Designing a minibinder for phosphopantothenoylcysteine decarboxylase

The target is phosphopantothenoylcysteine decarboxylase from Malvoideae.

Target sequence: MAHPEPQYVQRGKVPMDPPRRKPRILLGACGCVAAVQFASICHCFSEWAEVKAVATPASLHFIDIESLPDNVDLYTDRHEWSCWERGGDNVLHIELYRWADLMVIAPLSANTLAKIAGGICDNLLTCIVRAWDYSKPMFIAPGMNTFTWRNPFTEKHLMLVDELGVSFIPGDDAMAEPTEIHSTVRLYLESRPLPD

Starting binder: MLFRGQNAEDFAAMAAVLYRLLRAALAEDDSEEISVIAVLTRRLIEVIEEELRNNGSLSDESKAIMREVIADLREFADMIEEYRRRQ

Modelled complex:
Amino acid sequence: MAHPEPQYVQRGKVPMDPPRRKPRILLGACGCVAAVQFASICHCFSEWAEVKAVATPASLHFIDIESLPDNVDLYTDRHEWSCWERGGDNVLHIELYRWADLMVIAPLSANTLAKIAGGICDNLLTCIVRAWDYSKPMFIAPGMNTFTWRNPFTEKHLMLVDELGVSFIPGDDAMAEPTEIHSTVRLYLESRPLPD
Amino acid sequence: MLFRGQNAEDFAAMAAVLYRLLRAALAEDDSEEISVIAVLTRRLIEVIEEELRNNGSLSDESKAIMREVIADLREFADMIEEYRRRQ
């Protein structure tokens, strides 16, 4: 026997919206072991969203670049430097955050968390976060182990970042699973209209 | 905190999406997707309960909507437990 639909769904409380464009999602990876899962995260999102990726220099040690989806461009500090050398007027980190409807940093390392909490912007990813328009959602999935999580500095830095309005996707002993990260963000996006 | 800045109507919309995903996953017998939906359901309940407890600015109307959403999310959890017993 089928379960009845919730009352608010049956009443048409949430009317059918017109077709939406694909959301534009900026995915960031920091330098920790959890970044071995970054390609899986990119694959999950690229099936239903436009995805651009940003990687810290340290994260490149862990990311399997060849396993990234073909339709996902990966941006690094070298790309920002290359734009300058060609005499480009645009700043890459500004172009990326203006393009994005939403940012997800997965994994977030303890080192990058500390930089973000302190307002340091010394690489492409941290410059995006420093310049970010916080009327747009930002999600973080920490890639830290249990030992690092118990650290008082980590707790203080998470509190500071929380005050910016950043959403925290918790894991148990490690980073949340790629499917959980993807499904959490998709639930958020499918429940609301895209910004203009 | 997860899902910062959501109002009662936002939570209701999230529950509606979650119900649609649950119905589809049950129809497809997709146990991995059902497990993900179980986690999201539990977390959304926790987020809404925390908002009810901590936000003194909520209107009586908003609180009523949020409590109704929690009741429906608990129904989703019951549907998932029923599915698991049949496995």

Every structure and outcome here is a computed prediction, and no affinity has been measured.

1. Do you think L18Y/Y19M pushes the binder's predicted affinity up or down? Far down. In the binder's first helix, L18 only grazes target L187, while Y19 rests on target E5 and P6 and hydrogen-bonds to the backbone of H3. The variant cannot be placed reliably. Added bulk at 18 or the missing hydroxyl at 19 could be responsible, and the starting design remains the current lead.

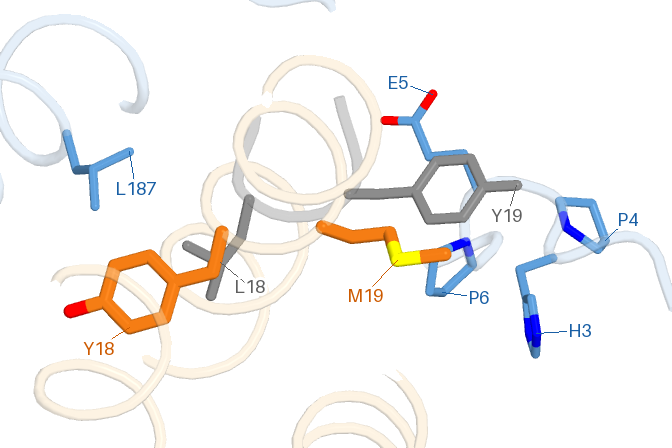
L18Y/Y19M near target H3, E5, P6 and L187, with old side chains gray, new ones orange and target residues blue. These views use one predicted model apiece and draw its polar contacts as dashes; the description keeps to bonds found in a majority of the models.

2. Can you tell whether L21Y/V36L damages the interface? No, it likely benefits binding, and both mutations are kept. In the first helix, L21 has no lasting contact, whereas Y21 lies against target L187 and E190 and hydrogen-bonds to E190. In the second, V36 brushes target T179 and S183, while L36 settles against T179 and E180. Either longer side chain may help, even though binder M14 loses touch with target L187.

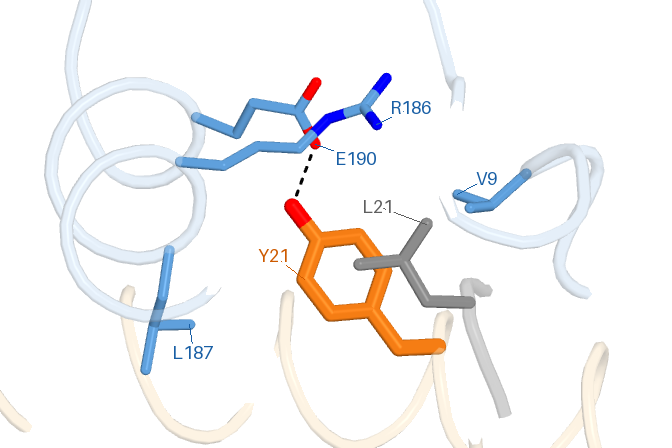
L21Y beside target R186, L187 and E190.

3. Is the binder worse than the current lead after E33Q? No, it is predicted to bind about the same. Neither residue at this second-helix position holds a contact with the target, so the charge probably matters little. E33 stays.

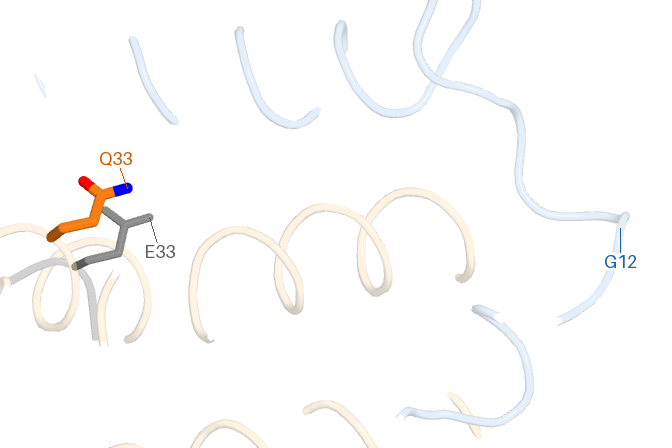
E33Q with target G12.

4. Would you expect the L40I variant to keep, gain or lose binding? It is likely to lose a great deal. L40, in the second helix, nestles against target S183, T184 and L187, and with isoleucine no dependable complex emerges. Isoleucine is just as hydrophobic but branches nearer the backbone, which suggests that shape matters here. L40 stays.

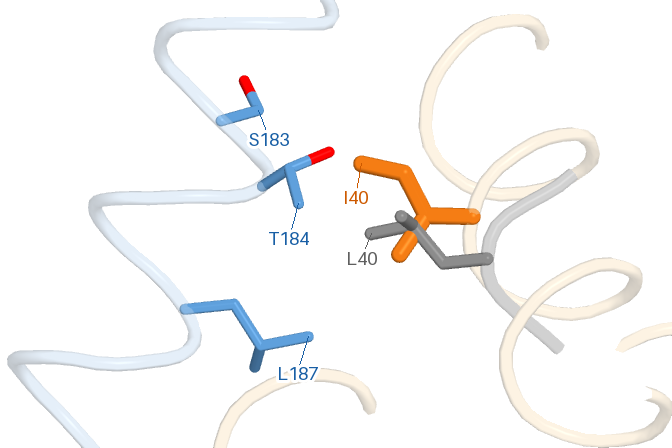
L40I with target S183, T184 and L187.

5. Which way does F3L/L40K move predicted affinity? Sharply down, so neither mutation is kept. F3, in the binder's N-terminal loop, sits against target F139, T184 and Y188, with a backbone hydrogen bond to S167. The variant's position is uncertain. Removing that ring or putting a charge where L40 meets the target helix could each be costly.

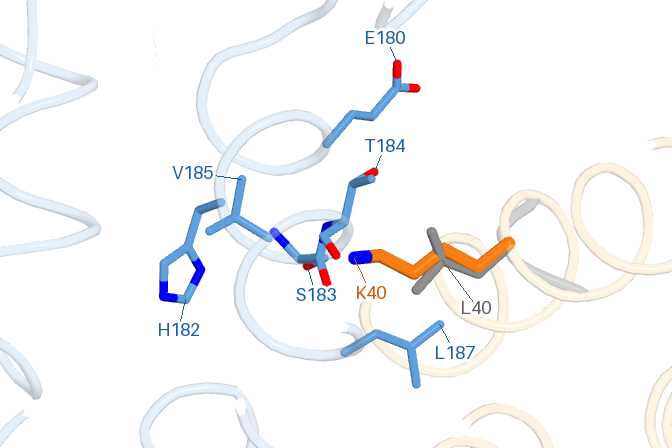
L40K near target S183, T184 and L187, with the variant overlaid on the earlier pose.

6. Does V17L harm the interface? Yes, binding likely suffers badly. V17, in the first helix, fits against target L187, E190 and S191, while the leucine variant finds no convincing placement. The space may be too tight for a larger side chain, and V17 stays.

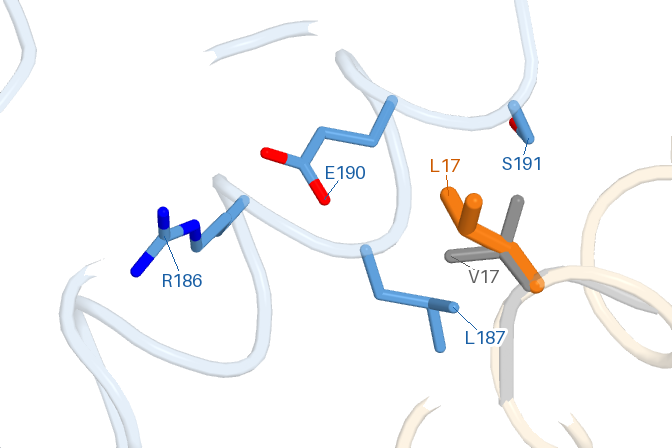
V17L near target L187, E190 and S191, with the variant overlaid on the earlier pose.

7. Does V39K leave a weaker binder than the current lead? No, it is predicted to bind better. V39, in the second helix, has no regular partner on the target. Lysine reaches target E180, lying against it and forming a salt bridge. Its length and positive charge plausibly explain the gain, and K39 is carried forward.

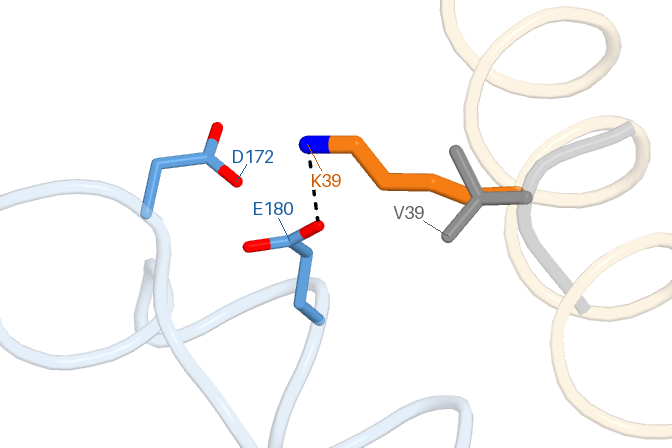
V39K with target D172 and E180.

8. Should R23M/L40V keep, gain or lose binding? A large loss is likely, and the current lead stands. R23, in the first helix, makes no sustained target contact, but L40 rests on target S183 and T184. The variant has no trustworthy pose. Valine branches early, like isoleucine, so position 40 is the stronger suspect, though R23M cannot be cleared.

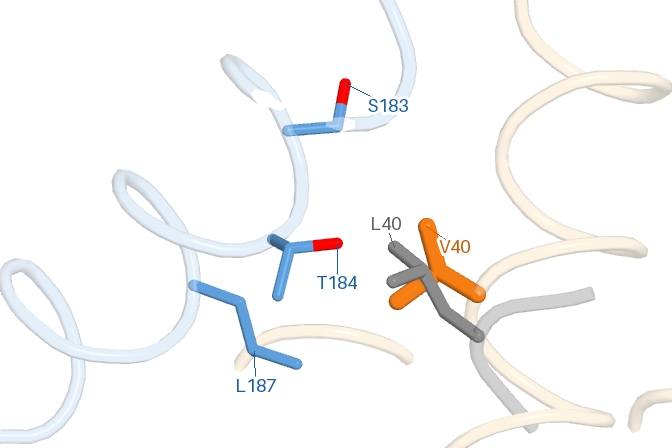
L40V with target S183, T184 and L187.

9. Would you say L2F/F3H raises or lowers predicted affinity? It lowers it greatly, and both mutations are dropped. In the N-terminal loop, L2 touches target F139, I169 and T184, next to F3 on F139, T184 and Y188. The altered binder cannot be docked with confidence. This largely hydrophobic patch may reject the bulkier residue at 2, the more polar ring at 3, or both.

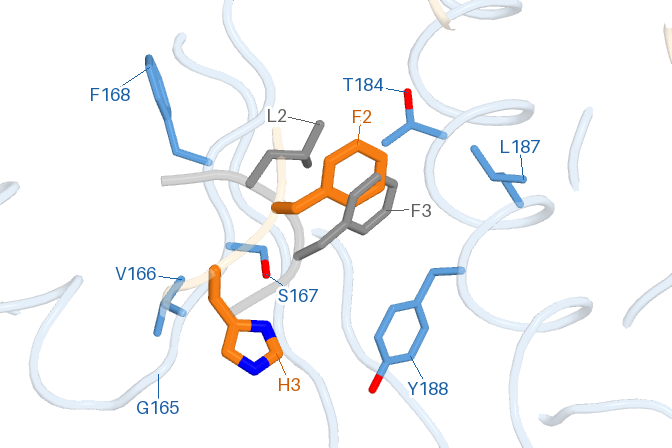
L2F/F3H near target F139, S167, T184 and Y188.

10. Is the interface damaged by R4D/R23I? Yes, binding likely suffers severely. Loop residue R4 forms a salt bridge with target D162, hydrogen-bonds to its backbone, touches G165 and makes a backbone hydrogen bond with S167. R23 remains unengaged, and the variant yields no reliable arrangement. Losing arginine's reach and charge beside D162 is the likelier cause, although the mutations are not separated. Neither is kept.

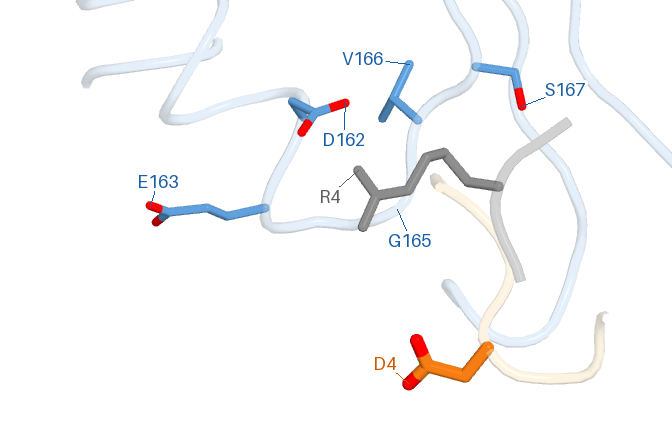
R4D near target D162, E163 and S167, with the variant overlaid on the earlier pose.

11. Does R23Q/K63R bind worse than the current lead? No, it is predicted to bind better, and both mutations are kept. Neither position, in the first and third helices respectively, engages the target steadily before or after. Binder Q6 even stops resting on target Y188, so the contacts do not explain the gain.

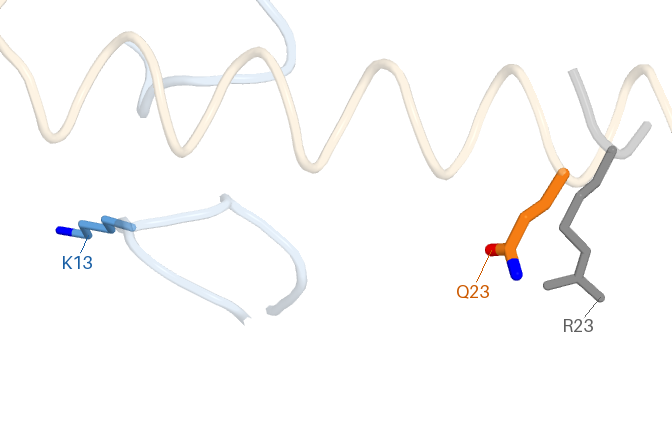
R23Q with target K13.

12. Is S31A/F76Y likely to keep, gain or lose binding? Likely to keep it, and the current lead is unchanged. These positions, in the second and third helices, have no consistent target contact in either version. Elsewhere, binder R43 gains a salt bridge with target E180, while binder E68 loses one with target R11 and binder Y19 leaves target P6. These shifts may roughly cancel.

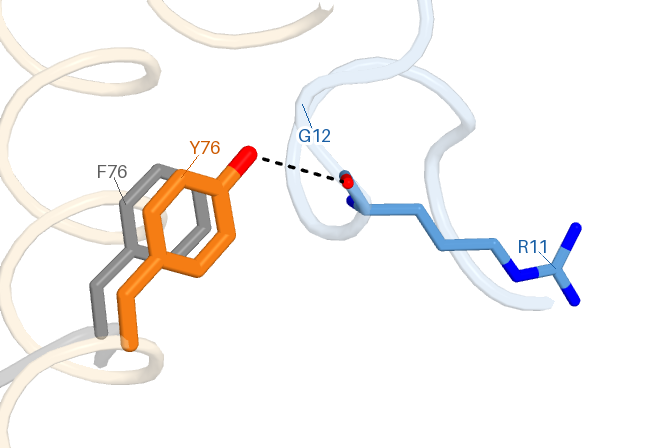
F76Y with target R11 and G12.

13. Does R4G/S62E send predicted affinity up or down? A long way down, so neither is adopted. Glycine gives up R4's bonds to target D162 and only skims S167. Binder M1 also loses its backbone hydrogen bond with target F168, binder L2 leaves target I169, and binder R20 loses a salt bridge with target E190. Position 62, in the third helix, contacts the target in neither form, so a loosened loop seems the better explanation.

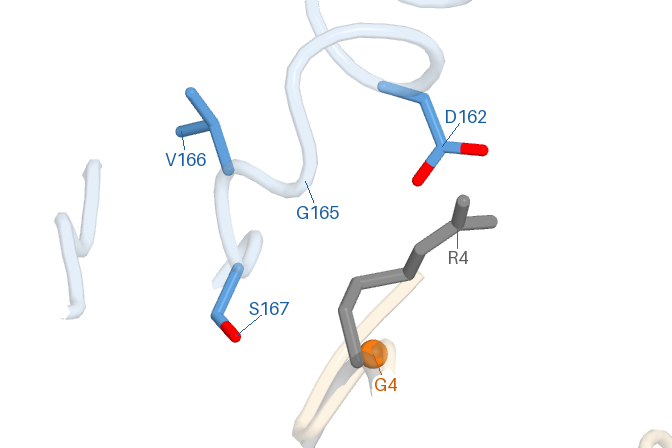
R4G with target D162, G165, V166 and S167.

14. Do you think E50H/F76Y hurts the interface? No, it likely benefits binding, and the pair joins the current lead. Neither position, in the second and third helices, has a stable target contact before or after. Binder Y19, R20 and E68 actually lose contacts with target P6, E190 and R11, respectively, leaving the gain unexplained. Neither mutation is tested alone, so neither earns the credit.

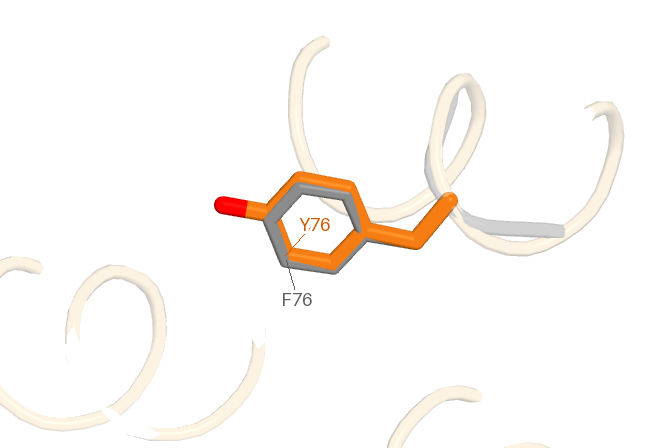
F76Y with the old binder overlaid on the new pose and no target residue close enough to draw.

15. Is F3Q/E61Q a poorer binder than the current lead? Yes, it is predicted to bind far worse, and it is set aside. E61, in the third helix, has no persistent target contact, whereas F3 lies among target F139, T184 and Y188. The variant's placement is unresolved, probably because glutamine cannot replace a large hydrophobic ring.

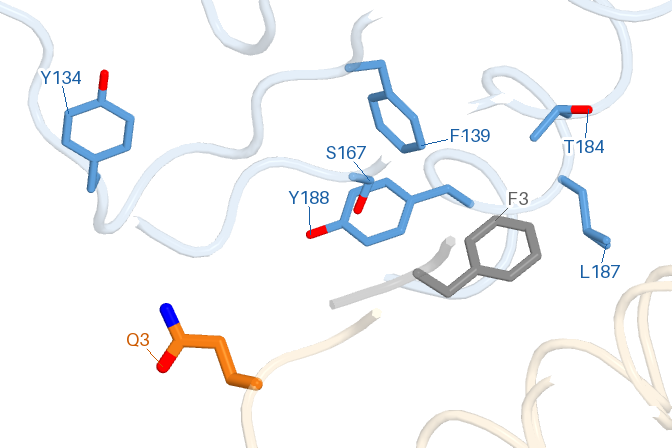
F3Q near target F139, T184 and Y188, with the variant overlaid on the earlier pose.

16. Would F3L by itself keep, gain or lose binding? It is likely to lose heavily, so F3 stays. Leucine retains target Y188 but loses F139, T184 and the backbone hydrogen bond to S167. Its binder neighbors slip too: M1 from target F168, L2 from F139 and R4 from the D162 backbone. The phenyl ring appears to seat the whole loop.

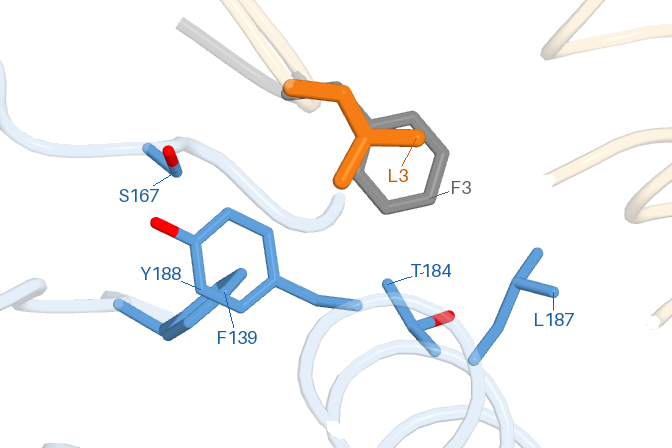
F3L with target F139, S167, T184 and Y188.

The best design comes from round 14 and carries L21Y/R23Q/V36L/V39K/E50H/K63R/F76Y. It is predicted to bind far better than the start, with a confidently modelled interface.

Final binder: MLFRGQNAEDFAAMAAVLYRYLQAALAEDDSEEISLIAKLTRRLIEVIEHELRNNGSLSDESRAIMREVIADLREYADMIEEYRRRQ

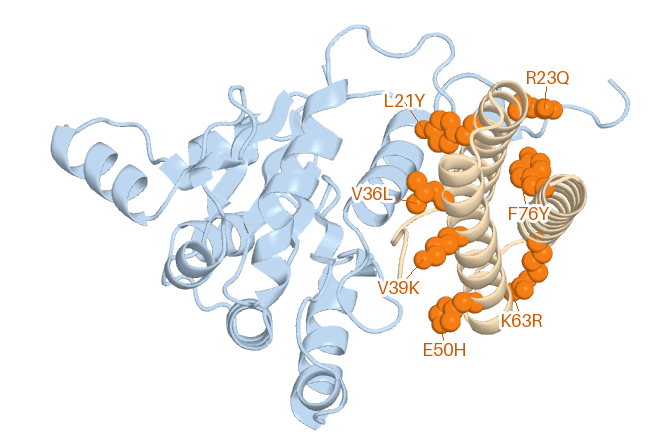
The final complex, with the target pale blue, the binder pale orange and side chains that differ from the start as orange spheres.

The predictions favor a binder that holds two neighboring surfaces of this target. At the strands and the adjacent helices, they favor the original N-terminal loop: hydrophobic L2 and aromatic F3 against target F139 and T184, long, positive R4 at target D162, and backbone hydrogen bonds to target S167 and F168.

Along the target helix from T179 to S191, they favor closely fitted hydrophobic side chains, with compact V17 at target L187 and S191, and L40 at target S183 and T184. Nearby acidic residues offer room for improvement through binder K39 pairing with target E180, and through Y21 and L36, introduced together, reaching target E190 and E180.

The predictions argue against replacing the ring at binder position 3, enlarging V17 or swapping L40 for an early-branching residue. Removing R4 and combining L18Y with Y19M also look risky, on evidence from paired mutations only.